# A minibinder against ribosomal protein bS6

The starting design was a helical minibinder of 63 residues, modelled against the strands and a neighboring loop of small ribosomal subunit protein bS6 from Chloroflexota.

Target sequence: MHSKPGGQCGGQFSLERTLSATGGDLAISLRDYELVVILNPEIGDDLVGESLDRLQQTIATRGGEVVESNPWGRRRLAYPISRHLEGNYVVSQIKLDPGQVPGLESSLRISEDVIRHLIIRTDQ

Starting binder: SEEAIIDALIKAANEAAREGKSREEVEKAAKKFEEKISKWVSPKKAKKFARYFILIVKLLMPN

Predicted structure:
């Protein structure tokens, strides 16, 4: 007999227990992604932080989280991209609802800061 | 030493993208890269860098 005794609404009690059991998935279905961006090299190194803050804010607005950002620095490109022979690489680990990925891609596509991006699910 | 791995990864990915390597060739190269760097990093990190190699090649290819 594991039924709850008493007249409590099980929904609120279950919500807290359910969130613990599922690791918080019920409210937001977050998955792990890696996001690689190549920033426009004309952005000065001292301004890269502002570009990354805007990216973090875009992800946060979509209910996601930037777990880690790793600037790899300026590297040569295999082909000119938007007339640039180098790009500034940043590799980030993020958590995001898969339903929000197309919107994030659209935001990155129109950003003047980002000349290339790729988002891939890591699944762990 | 991660800088050396990143530098080697980017150079190899640029070459693979320039040569237009197939998906199979890229995956094979990624596995070789993973094995080579396993001497210096944990297996988890080596797999992560091999995944990055594939991603960077895809990112650099003209598609």
């Amino acid at each position: 007999m594991h039924s709850k005794p008493g007249g409590q609404c099980g929904g609120q009690f279950s919500l807290e227990r359910t969130l613990s059991a599922t690791g918080g998935d019920l409210a937001i279905s977050l998955r792990d992604y890696e996001l690689v961006v190549i920033l426009n090299p004309e952005i000065g190194d001292d301004l890269v932080g502002e570009s990354l803050d805007r990216l973090q804010q875009t992800i946060a607005t979509r209910g996601g989280e930037v777990v880690e950002s790793n600037p790899w620095g300026r590297r040569r490109l295999a082909y000119p991209i938007s007339r640039h022979l180098e790009g500034n690489y940043v590799v980030s680990q993020i958590k995001l609802d898969p339903g929000q990925v197309p919107g994030l891609e659209s935001s990155l596509r129109i950003s003047e800061d980002v000349i290339r991006h790729l988002i891939i699910r890591t699944d762990q | 030493s991660e800088e050396a791995i990143i530098d080697a990864l980017i150079k190899a990915a640029n070459e693979a993208a320039r040569e237009g390597k197939s998906r199979e060739e890229v995956e094979k190269a990624a596995k070789k890269f993973e094995e080579k760097i396993s001497k210096w990093v944990s297996p988890k990190k080596a797999k992560k860098f091999a995944r990055y190699f594939i991603l960077i090649v895809k990112l650099l290819m003209p598609n």

Binder helix 1 ran across the target's Trp72 and Arg75 to the loop at Leu77, Ala78 and Tyr79. Helix 3 also met Trp72, and covered target strand residues including Glu34, Val36, Ile38 and Leu118. All structures and effects on binding here were computed, not measured, and reflect how a structure prediction model judged the interface.

Each design carried one binder mutation and was compared with the parent sequence, meaning the best design up to that point.

## Helix 3 beside the target's Trp72

The mutation p.Ile56Leu replaced a residue that rested against the target's Trp72 and Tyr89. The calculation disfavored it. Leucine only grazed those rings and the target's Val36 and Leu118, suggesting that isoleucine's branch near the backbone filled the space better.

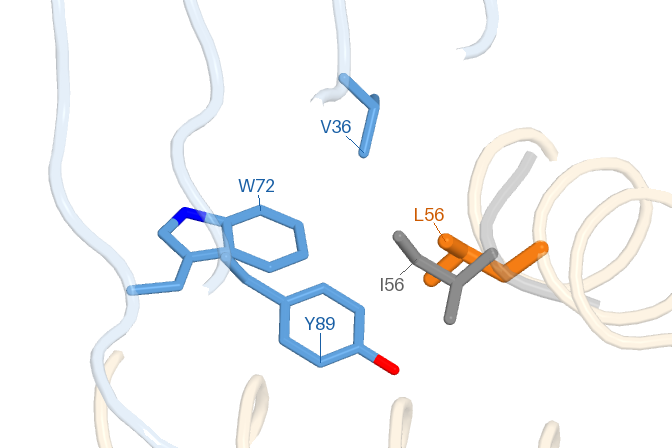
The site of p.Ile56Leu with target Val36, Trp72 and Tyr89, showing the old side chain in gray, the new one in orange and target residues in blue. In every panel, a dashed line is a polar contact in that particular model; the text counts only contacts that most of the models share.

In p.Ile56Ser, the same contact with the two aromatic rings was given to a small polar residue. This was also disfavored. Serine kept just a faint contact with Trp72, probably lacking the bulk to cover this hydrophobic surface.

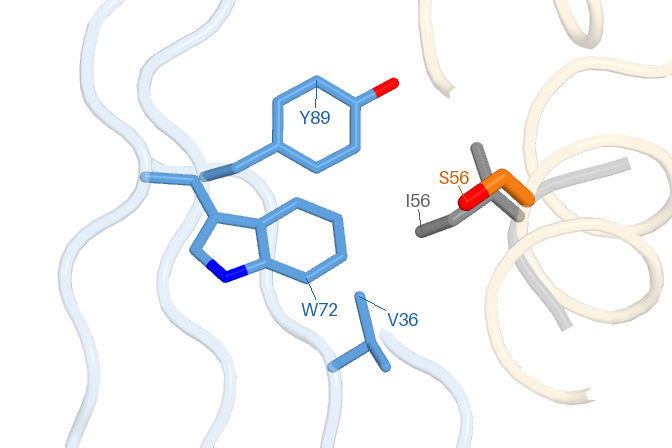
The site of p.Ile56Ser with target Val36, Trp72 and Tyr89.

## Helix 1 along the target's loop and Trp72

Binder Asn14 hydrogen-bonded to the backbone of target Arg76 and Ala78 and lay against Leu77 and Ala78. Its mutation, p.Asn14Trp, was strongly disfavored by the calculation. Tryptophan spread over target Leu77, Ala78, Tyr79 and Ile81 and hydrogen-bonded to Tyr89, but binder Ile56 and Lys58 lost contacts. The large ring may have nudged helix 3 out of place.

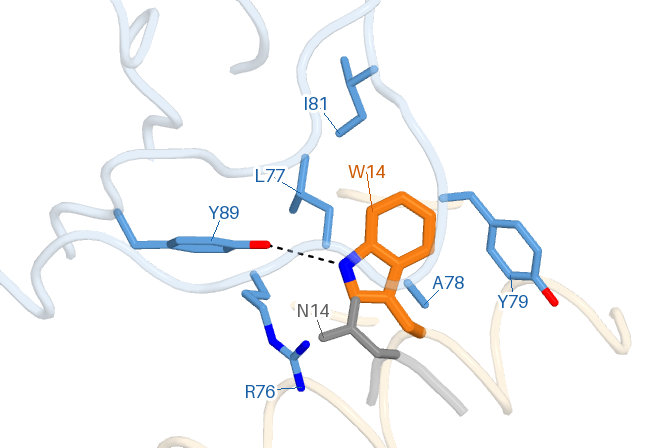
The site of p.Asn14Trp with target Arg76, Leu77, Ala78, Tyr79, Ile81 and Tyr89.

The mutation p.Leu9Pro removed a leucine that leaned on the target's Trp72. The calculation came out heavily against it, and the binder could not be placed reliably. Proline lacks the backbone NH needed within a helix, so it probably disrupted helix 1.

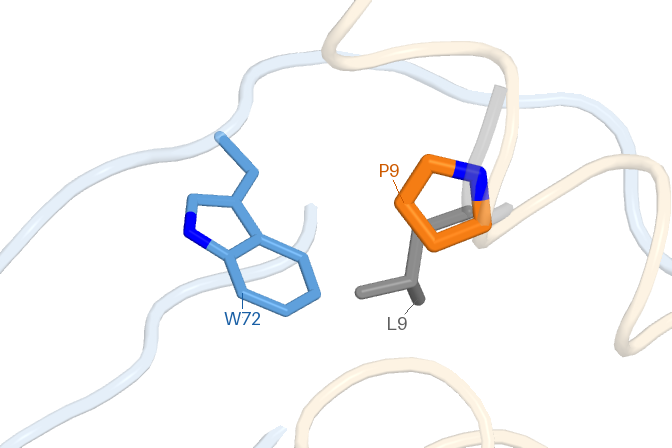
The site of p.Leu9Pro with target Trp72.

## The end of helix 3

Binder Leu59 sat against target Val36, Ile38, Arg116 and His117, with a backbone hydrogen bond to Arg116. The calculation was indifferent to p.Leu59Met, and the parent sequence stayed. Methionine kept Ile38, Arg116 and His117 but lost Val36 and the hydrogen bond. A similarly sized hydrophobic side chain apparently sufficed.

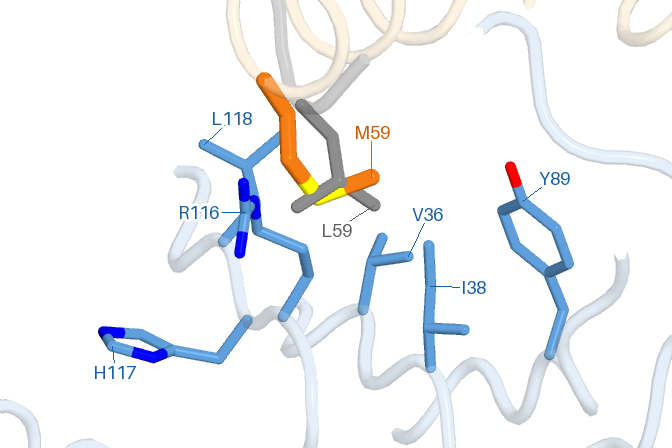
The site of p.Leu59Met with target Val36, Ile38, Arg116, His117 and Leu118.

## Helix 1 over the target's Trp72

With p.Leu9Tyr, an aromatic residue replaced the leucine touching target Trp72. The design was strongly disfavored, and its position on the target was uncertain. The long, rigid side chain may not have fitted where leucine did.

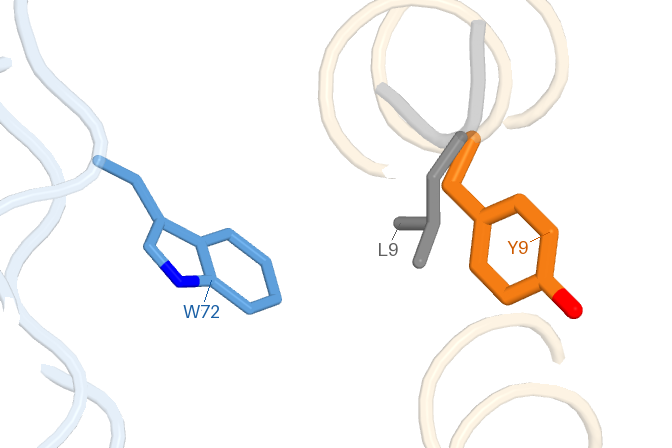
The site of p.Leu9Tyr with target Trp72.

A turn earlier, binder Ile6 also contacted Trp72. The calculation disfavored p.Ile6Phe by a wide margin. Phenylalanine reached both Trp72 and Tyr89, but binder Leu9 and Ile10 came away from Trp72, and binder Glu3 lost its salt bridge to target Arg75. The ring seemed to displace its neighbors.

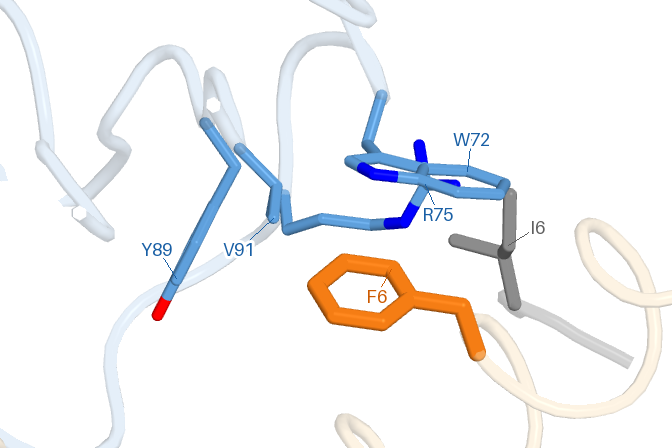
The site of p.Ile6Phe with target Trp72, Arg75, Tyr89 and Val91.

In p.Leu9Phe, the leucine against target Trp72 became a ring without tyrosine's hydroxyl. It was disfavored, though less severely than tyrosine. Phenylalanine still touched Trp72, but binder Arg51 lost its salt bridge to Glu34 and binder Tyr52 left Val91. Both aromatic results suggested limited room here.

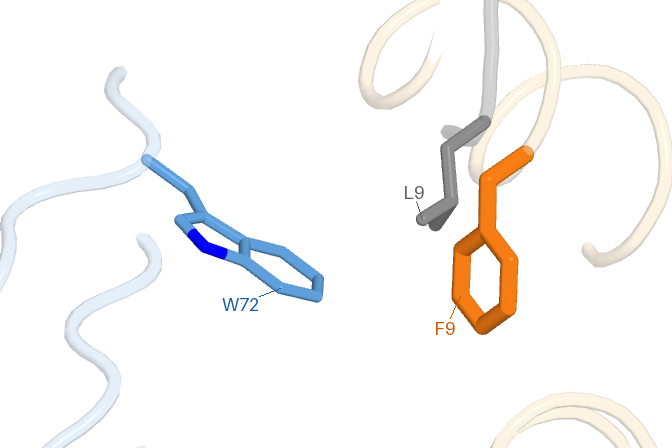
The site of p.Leu9Phe with target Trp72.

The mutation p.Ile6Met put a flexible, unbranched chain in place of the isoleucine on target Trp72. The calculation strongly disfavored it. Methionine retained that contact, while binder Tyr52 lost its hydrogen bond to Gln93 and binder Ile56 left Tyr89. These changes did not readily explain so large a penalty, although both substitutions pointed to a need for isoleucine's compact shape.

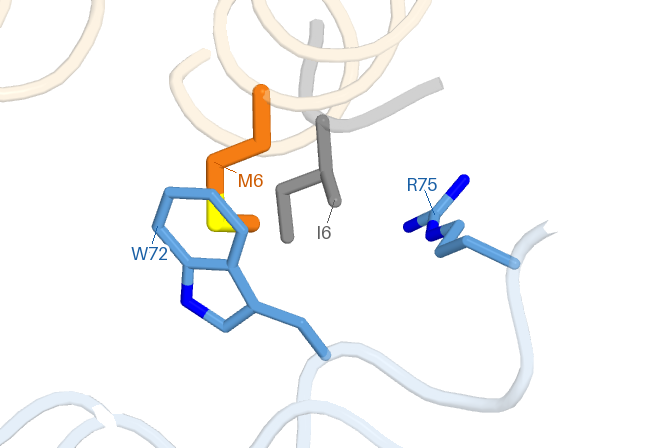
The site of p.Ile6Met with target Trp72 and Arg75.

## The edges of the interface

Binder Leu60 lay loosely among target Ile38, Leu77, Ala78, Tyr79, Tyr89 and Arg116. The mutation p.Leu60Lys was disfavored by the calculation. Lysine pressed against Ala78 and Tyr79 and hydrogen-bonded to Tyr89, while binder Asn14 lost its bond to the Ala78 backbone. Placing a charge in these largely nonpolar surroundings may have cost more than the new contacts returned.

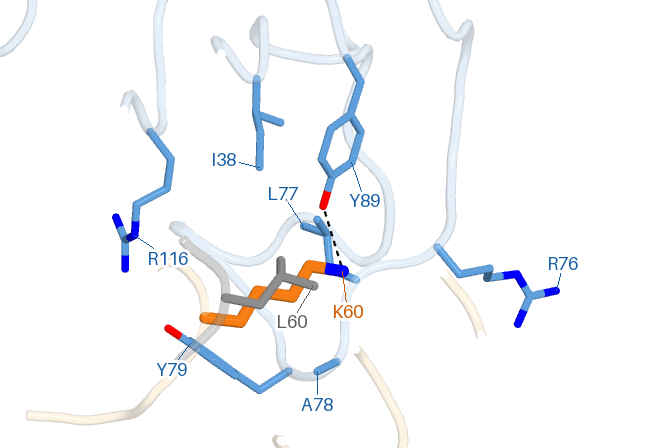
The site of p.Leu60Lys with target Ile38, Leu77, Ala78, Tyr79, Tyr89 and Arg116.

The mutation p.Lys48Arg altered a residue that only brushed target Glu34 and Gln93. The calculation favored it, and this design became the parent sequence. Arginine made only light contact with Glu68 and Gln93, so the contacts gave no clear explanation. Its broader charged group may have suited this acidic edge.

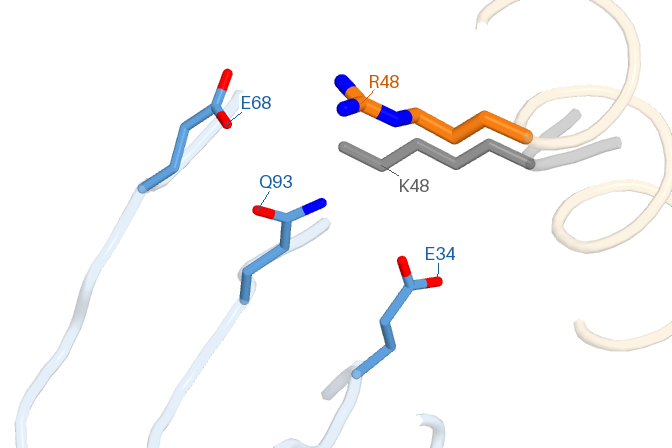
The site of p.Lys48Arg with target Glu34, Glu68 and Gln93.

In the new parent sequence, binder Arg18 just skimmed target Leu77 and Ala78. The calculation went against p.Arg18Phe. Phenylalanine settled onto Ala78 and Tyr79, but binder Asn14 lost its hydrogen bond to the Arg76 backbone. This peripheral position may have been better suited to a flexible polar residue.

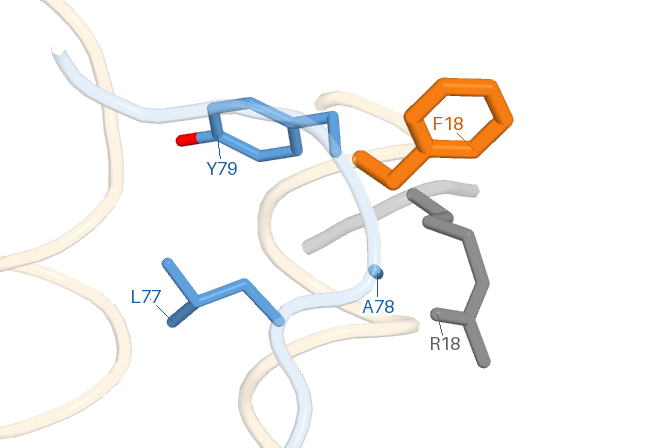
The site of p.Arg18Phe with target Leu77, Ala78 and Tyr79.

The mutation p.Leu59Met was repeated in the Arg48 background, where leucine contacted target Val36, Ile38, Arg116, His117 and Leu118 and hydrogen-bonded through its backbone to Arg116. Again the calculation had no preference, and leucine was retained. Methionine covered the same residues without the hydrogen bond, suggesting that hydrophobic coverage mattered more.

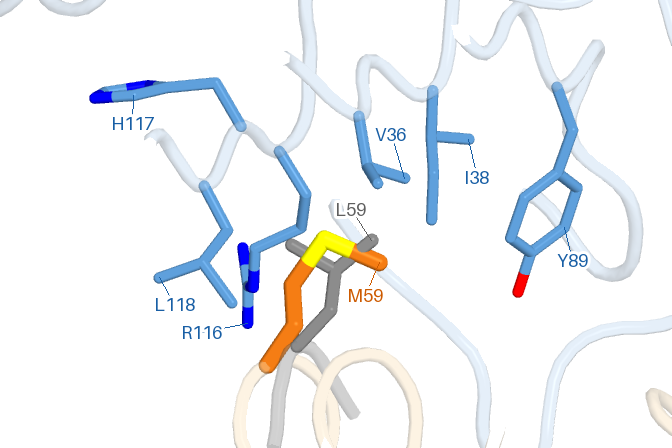
The site of p.Leu59Met in the Arg48 background, with target Val36, Ile38, Arg116, His117 and Leu118.

## The target's loop and central strands

With p.Asn14Ile, a nonpolar residue replaced the asparagine that touched target Ala78 and hydrogen-bonded to the Arg76 and Ala78 backbone. This was strongly favored and was carried forward with Arg48. Isoleucine nestled against Arg76, Leu77 and Ala78, while binder Leu60 gained contact with Leu77 and binder Pro62 with Tyr79. The gain came despite binder Asp7 losing its salt bridge to Arg75 and binder Arg18 approaching the like-charged Arg76. A compact hydrophobic group probably fitted the loop better than asparagine or bulky tryptophan.

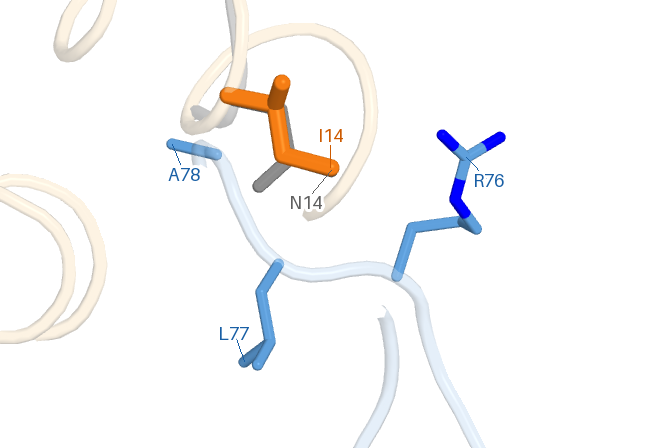
The site of p.Asn14Ile with target Arg76, Leu77 and Ala78.

Binder Tyr52 lay against target Glu34, Trp72 and Val91 and hydrogen-bonded to Gln93. The mutation p.Tyr52Leu was favored by the calculation and joined Arg48 and Ile14 in the parent sequence. Leucine kept the nonpolar contacts with Trp72 and Val91. Binder Arg48 moved against Glu34 and Gln93, exchanging a salt bridge it had by then formed with Glu68 for one with Glu34. The smaller residue plausibly opened this polar patch to the arginine.

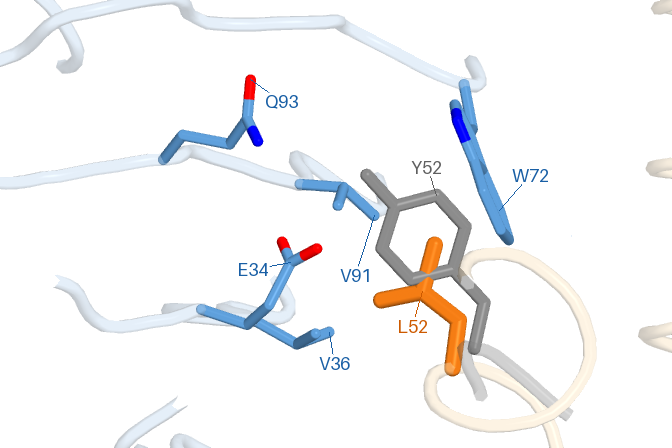
The site of p.Tyr52Leu with target Glu34, Val36, Trp72, Val91 and Gln93.

The mutation p.Leu59Pro replaced the leucine covering target Val36, Ile38, Arg116, His117 and Leu118. It was heavily disfavored, and no dependable arrangement of the complex emerged. Unlike methionine, proline probably both distorted the helix end and left the patch uncovered.

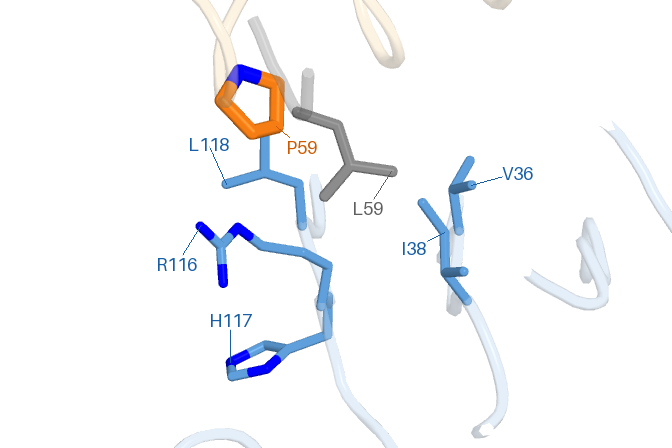
The p.Leu59Pro variant overlaid on the parent sequence's pose, with target Val36, Ile38, Arg116, His117 and Leu118.

In p.Ile14Val, the side chain against target Arg76, Leu77 and Ala78 was shortened by one carbon. The calculation treated this as neutral, so isoleucine stayed. Valine touched the same residues, and binder Arg18 gained a hydrogen bond to the Leu77 backbone. Either small, branched hydrophobic residue seemed to fit.

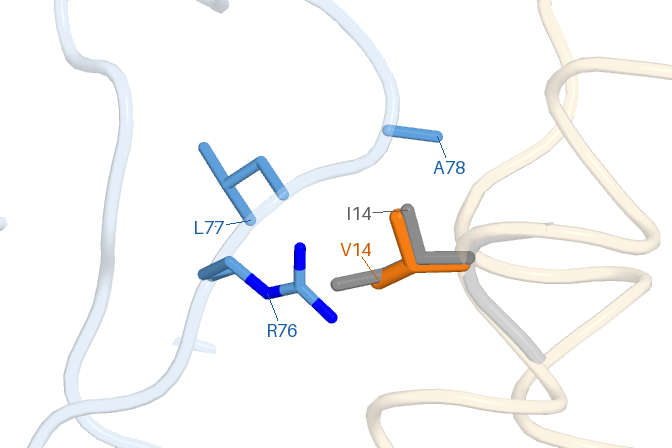
The site of p.Ile14Val with target Arg76, Leu77 and Ala78.

## Helix 3 and its adjoining loop

Binder Lys58 rested on the target's Leu118. The mutation p.Lys58Met was neither favored nor disfavored, and was not kept. Methionine made the same contact, which implied that the nonpolar part of lysine, rather than its charge, was doing the work.

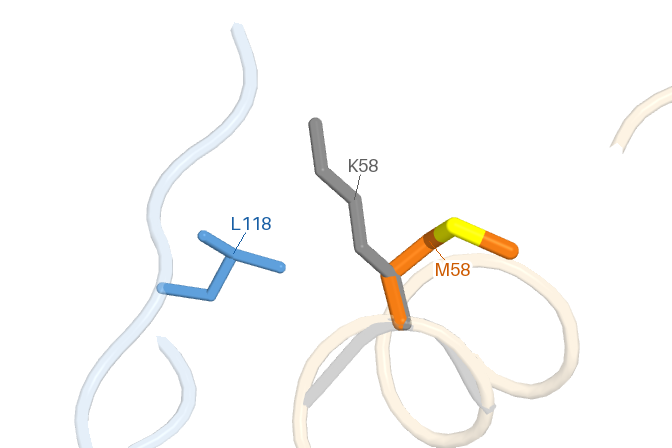
The site of p.Lys58Met with target Leu118.

The mutation p.Met61Arg changed a binder loop residue with no consistent target contact. It left the calculation essentially unmoved, and the parent sequence stood. Arginine found no stable partner either, presumably lying outside the interface, although binder Leu60 gained contact with target Ala78.

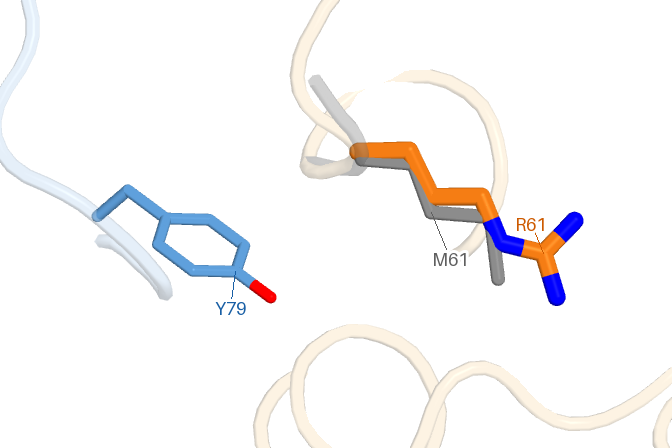
The site of p.Met61Arg with target Tyr79.

## The resulting design

The best design combined p.Asn14Ile, p.Lys48Arg and p.Tyr52Leu. The calculation strongly favored it over the start and placed its interface with confidence.

Final binder: SEEAIIDALIKAAIEAAREGKSREEVEKAAKKFEEKISKWVSPKKAKRFARLFILIVKLLMPN

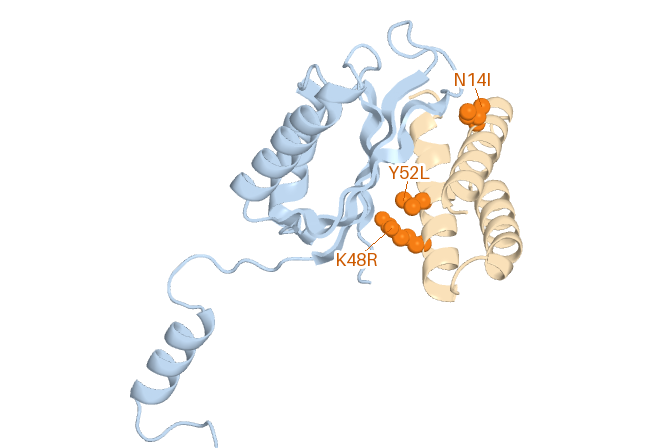
The final complex, with the target in pale blue, the binder in pale orange and side chains that differ from the start as orange spheres.

## What bS6 wants from a binder

The predictions favored aliphatic side chains around the target's Trp72, supplied by binder Ile6, Leu9, Ile10, Leu52 and Ile56. Shape appeared to matter as much as hydrophobicity, since even methionine at position 6 or leucine at 56 was disfavored. Against the target's Arg76, Leu77 and Ala78, the calculation preferred isoleucine or valine at binder position 14, even at the expense of hydrogen bonds.

The patch formed by target Val36, Ile38, Leu118 and Ile120 was covered by binder Leu55 and Leu59, with methionine predicted to serve equally at 59. Positions 58 and 61 tolerated the substitutions tried. At the edges, the favored design paired binder Arg48 and Arg51 with target Glu34, and binder Glu3 with target Arg75, although positions 3 and 51 were never varied.

The predictions argued against proline at binder helix positions 9 and 59, aromatic rings at 6, 9, 14 and 18, serine at 56 and lysine at 60. Several of those side chains made extra contacts while their neighbors lost theirs, so the calculation seemed to reward residues that fitted without disturbing the rest of the interface.